Substitutions in a minibinder against FlgB

The target is the flagellar basal body rod protein FlgB from Thermodesulfobacteriota.

Target sequence: MPGPLLFDKSFATLQKVLELRQKRQQVIASNIANAETPGYHPRRLEFESELQSALTTKGGIKRTRPRHLGSGGDVSSVTGRVRTEMDAVNVDQEMVTLAENQILYEAAVQMLNKKIGLLKYVAQDGR

Starting minibinder: GPSRRERRRESRRYVERLVRTLRNISPMGLLELGNLMAIKTDDPALAARIRAEFAAAAEERERGPLSEAQARRVLRRAREYAEEIARQ

All structures and binding outcomes described here are computational predictions, not experimental measurements.

The first variant made Y14L in binder helix 1, where the tyrosine hydrogen-bonded to target E106 and lay against L118 and Y121. The modelled interface deteriorated, so the starting design remained the running best. No reliable pose emerged, but leucine lacks both the hydroxyl and the ring, and either could have mattered.

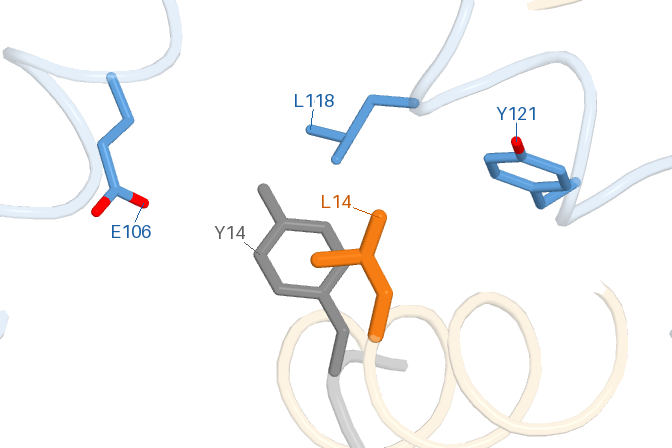
Y14L near target E106, L118 and Y121, with the old side chain gray, the new one orange and target residues blue. The close-ups each come from a single predicted structure, whose polar contacts are dashed; some don't hold up in repeat predictions, and the text doesn't count them.

E32D shortened a helix 2 glutamate that formed a salt bridge with target R21 and touched L55 and L104. The predicted loss was large, and the binder's placement became uncertain. Aspartate keeps the charge, so reach probably mattered.

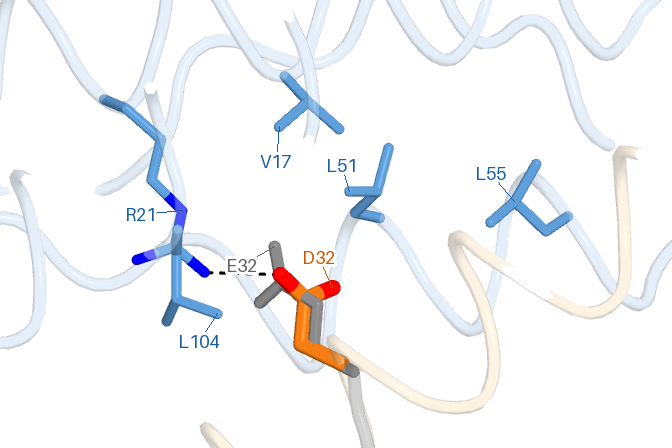
E32D with target R21, L55 and L104.

E32L put a hydrophobic side chain in place of the same salt-bridging glutamate. This was strongly disfavored by the calculation, again without a dependable pose. Together, the two results suggest that the site needed both charge and length.

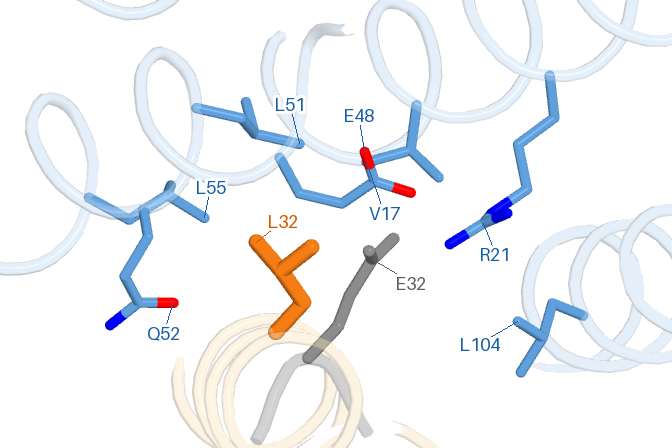
E32L with target R21, E48, L55 and L104.

L75F and Q88E came together. Binder L75, in helix 4, rested on target V122, while the terminal Q88 had no consistent contact. The pair was predicted to stabilize the complex and became the running best. F75 only grazed target L118 and V122, and E88 stayed free, so the contacts neither explain the gain nor assign it to either substitution.

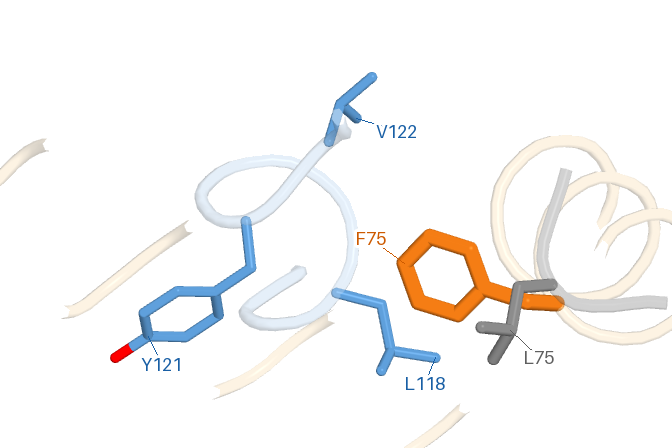
L75F with target L118, Y121 and V122.

K40D reversed the charge of a helix 2 lysine lying against target L14 and M111. It was predicted to diminish binding sharply and was dropped. There was no trustworthy pose to inspect, but a short carboxylate is probably a poor replacement for lysine's long carbon chain beside these nonpolar residues.

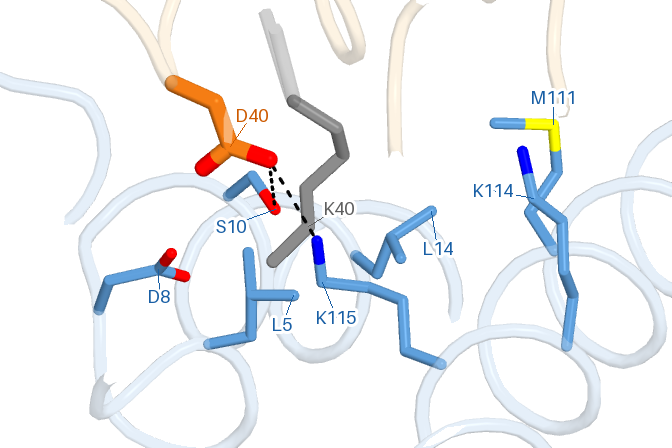
K40D with target L14, M111 and K114.

E83F replaced a helix 4 glutamate that had no lasting target contact. The calculation was essentially indifferent, and E83 stayed. The ring settled against target I116 and A123 while binder E32 lost touch with L55, so the added packing brought no net benefit.

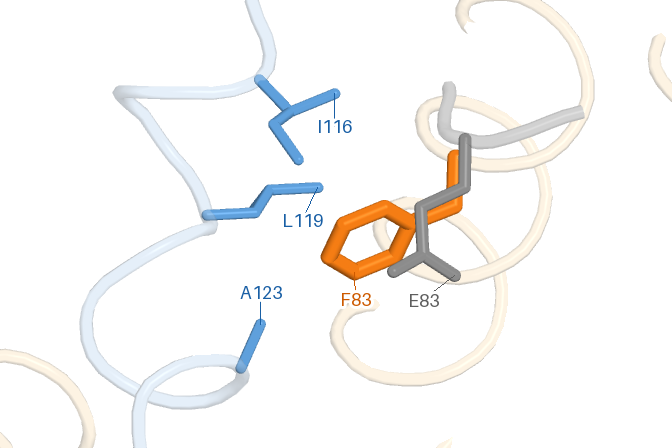
E83F with target I116, L119 and A123.

S11E and Y14E were combined in helix 1. In the running best, S11 brushed target K120 and Y121, and Y14 hydrogen-bonded to E106. The result was a predicted loss. E11 just reached target Y121, E14 held no contact, and binder E32 and L36 lost their packing on L55 and A107, respectively. Replacing a hydrogen-bond donor with an acid near E106 may have hurt, though this pair alone could not show that.

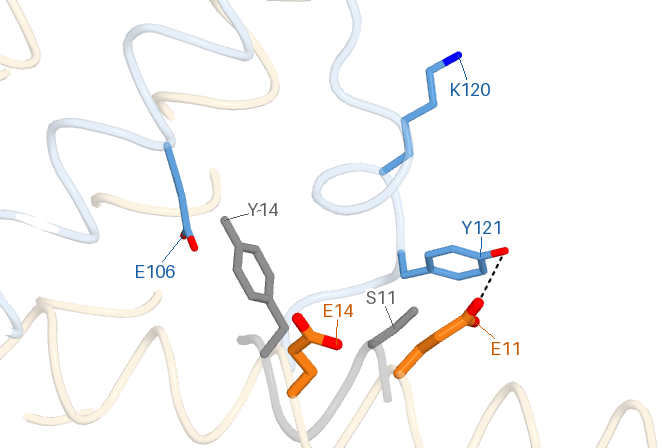
S11E and Y14E with target E106, K120 and Y121.

R51L removed a helix 3 arginine that hydrogen-bonded to the backbone of target L55 and leaned on T56. The modelled interface deteriorated badly, leaving no credible pose. Leucine is shorter and its side chain cannot donate that bond, which likely accounts for the result.

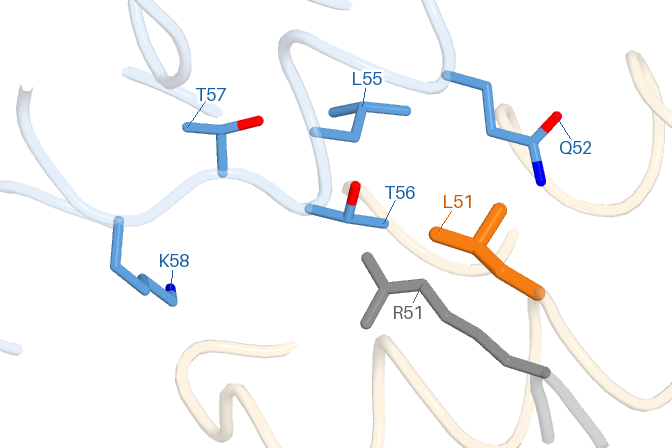
R51L with target L55, T56 and T57.

I39D introduced a charge in helix 2, where isoleucine nestled among target S10, T13, L14 and L55. Predicted binding was about unchanged, and the variant was not kept. However, the binder adopted a different pose, with D39 making no stable contact, so this did not show that the original site tolerated an acid.

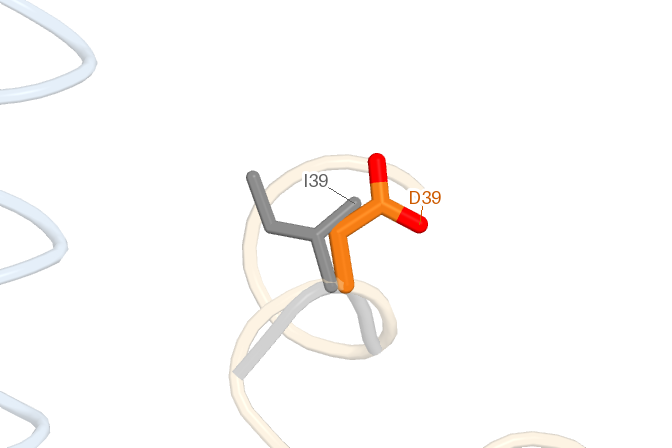
I39D, with the old binder laid onto the new pose and no target residue close enough to draw.

I39L swapped that same isoleucine for its isomer. It was predicted to destabilize the complex severely, and no convincing pose was found. Since hydrophobicity was preserved, the original arrangement may have depended on isoleucine's branching near the backbone.

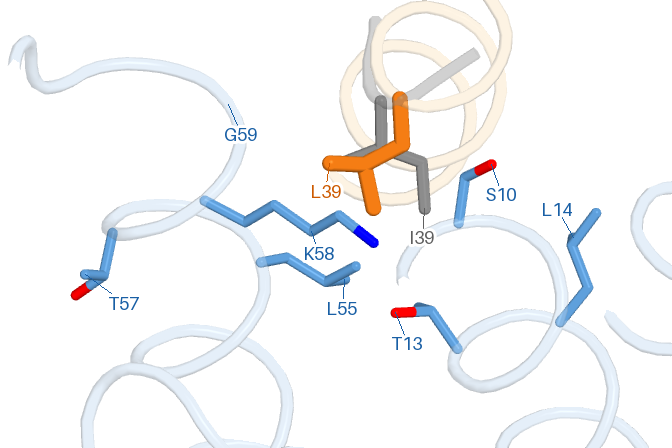
I39L with target S10, T13, L14 and L55.

S11E was then tried alone, replacing the serine that skimmed target K120 and Y121. The modelled interface neither improved nor deteriorated appreciably, and S11 was retained. E11 made no persistent contact. This pointed to Y14E as the likelier cause of the earlier pair's predicted loss.

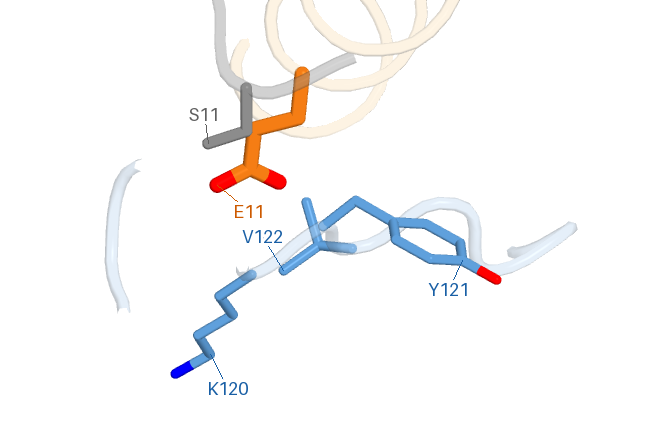
S11E with target K120, Y121 and V122.

A82M enlarged a helix 4 alanine that only just reached target I116. The calculation favored it, and it joined the running best. Methionine lay against target Q110 and M111, and binder L18 gained contact with L118. The long, flexible side chain probably filled space that alanine had left empty.

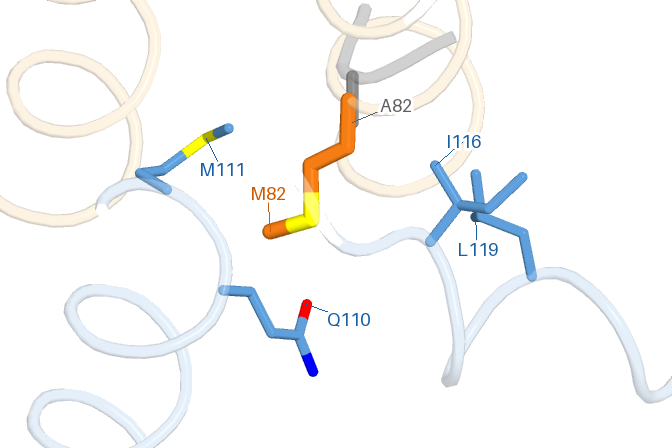
A82M with target Q110, M111 and I116.

L36Y changed a helix 2 leucine seated against target V17, L55, A107 and A108. It was predicted to boost binding and was carried forward. Tyrosine kept those partners, added target L14 and L104, and hydrogen-bonded to R21, although binder E32 lost contact with L104. The ring apparently covered more of the hydrophobic patch while its hydroxyl found a polar partner at the edge.

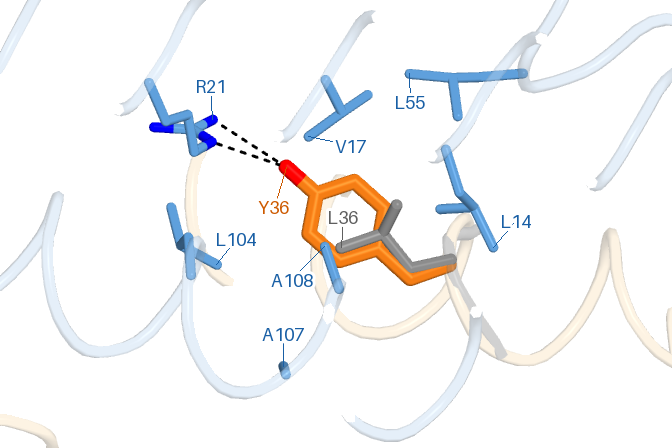
L36Y with target L14, V17, R21, L55, L104, A107 and A108.

L18Q was paired with R87E. Binder L18, in helix 1, touched target I103, whereas R87 in helix 4 had no regular partner. The modelled interface improved, and both entered the running best. Q18 kept the I103 contact and added a hydrogen bond to target E106, while E87 stayed unengaged. That bond is a plausible reason, but neither substitution was tested alone.

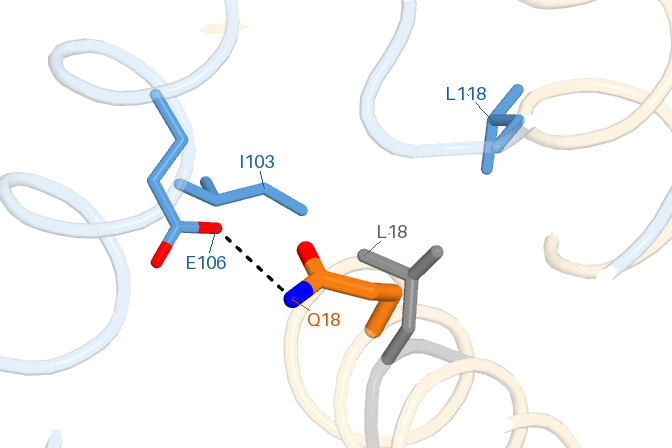
L18Q with target I103, E106 and L118.

Y14L returned alongside I39S. By then binder Y14 only lightly touched target E106 and Q110, while I39 still sat among S10, T13, L14 and L55. A large predicted loss followed, with no well-defined pose. Serine would give up most of isoleucine's packing, but Y14L had been disfavored before, so both may have contributed.

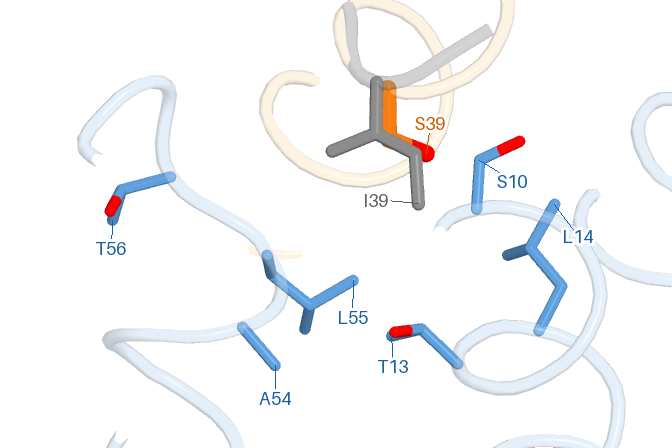
I39S, laid onto the earlier design's pose, with target S10, T13, L14 and L55.

R8G removed a helix 1 side chain with no sustained target contact. Predicted binding hardly moved, and the running best stood. G8 made no contact either. Elsewhere, target K58 gained backbone hydrogen bonds with binder I39 and T41 and a salt bridge with D42, to no evident advantage.

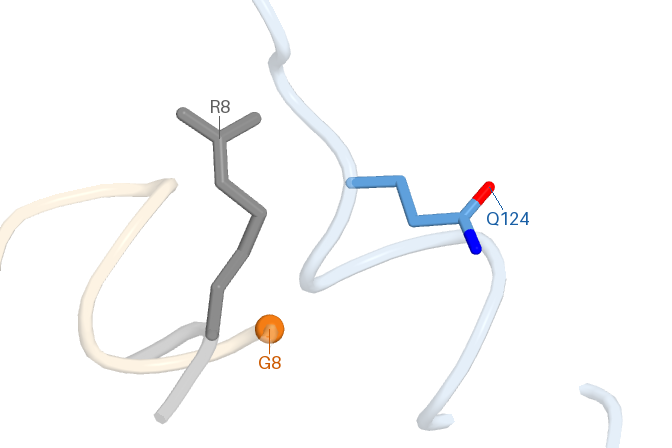
R8G with target Q124.

I39N and M82L altered the isoleucine against target S10, T13, L14 and L55 and the methionine now spanning A107, Q110, M111 and I116. The calculation heavily disfavored the pair and could not place the binder reliably. Asparagine's polarity, leucine's shorter reach or both could have been responsible.

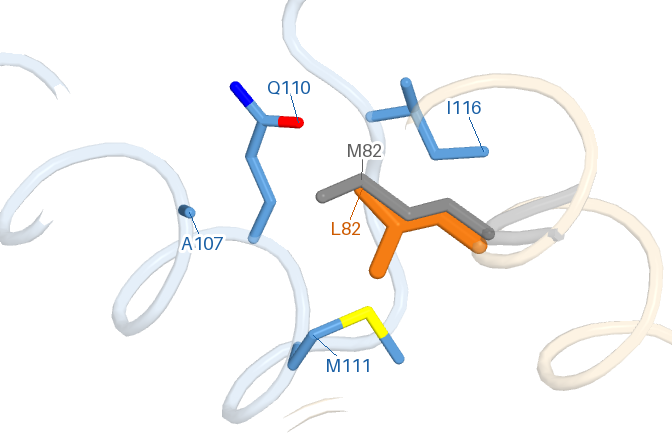
M82L, laid onto the earlier design's pose, with target A107, Q110, M111 and I116.

S11G removed the serine side chain, then in slight contact with target K120 and Q124. There was no clear predicted gain or loss, and it was not adopted. Glycine merely grazed target V122. As with S11E, this suggested that the position contributed little.

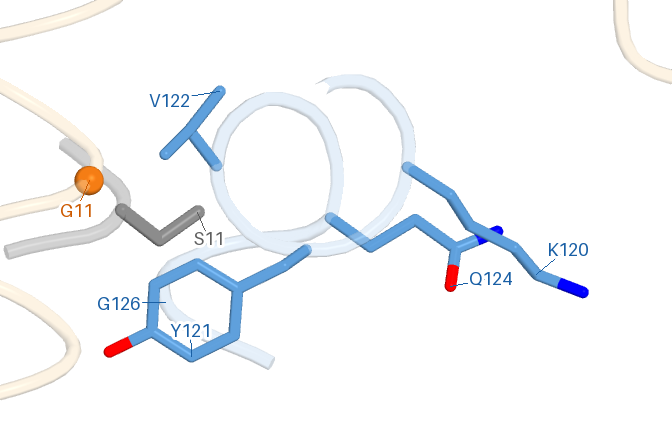
S11G with target K120, V122 and Q124.

The best design overall carried L18Q, L36Y, L75F, A82M, R87E and Q88E. It was predicted to bind far better than the starting design, with a confidently modelled interface.

Final minibinder: GPSRRERRRESRRYVERQVRTLRNISPMGLLELGNYMAIKTDDPALAARIRAEFAAAAEERERGPLSEAQARRVFRRAREYMEEIAEE

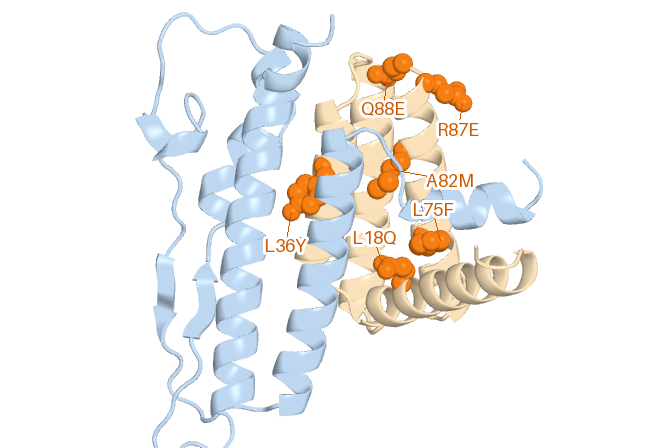
The whole final complex, with the target pale blue, the binder pale orange and side chains that differ from the start as orange spheres.

For this target, the predictions favor hydrophobic packing edged with well-placed polar groups. Binder helix 2 carried much of the interface. The preferred residues there were glutamate at 32 to reach target R21, tyrosine at 36 to cover the patch around V17 and L104 while bonding to R21, isoleucine at 39 against T13, L14 and L55, and a long side chain such as lysine at 40 over L14 and M111. Arginine at binder 51 held the target's L55 backbone, and methionine at 82 reached M111 and I116. Glutamine at 18 suited target I103 and E106, although its evidence came from a paired substitution. Binder T21, I25 and S26 met target A99, E100 and I103 but were never varied.

The calculations argue against shortening E32 or removing its charge, putting aspartate at 40 or leucine at 51, and replacing I39, even with leucine. They also favor keeping Y14, despite its fading contacts. The substitutions tried singly at binder positions 8, 11 and 83 made little predicted difference, even when new contacts appeared.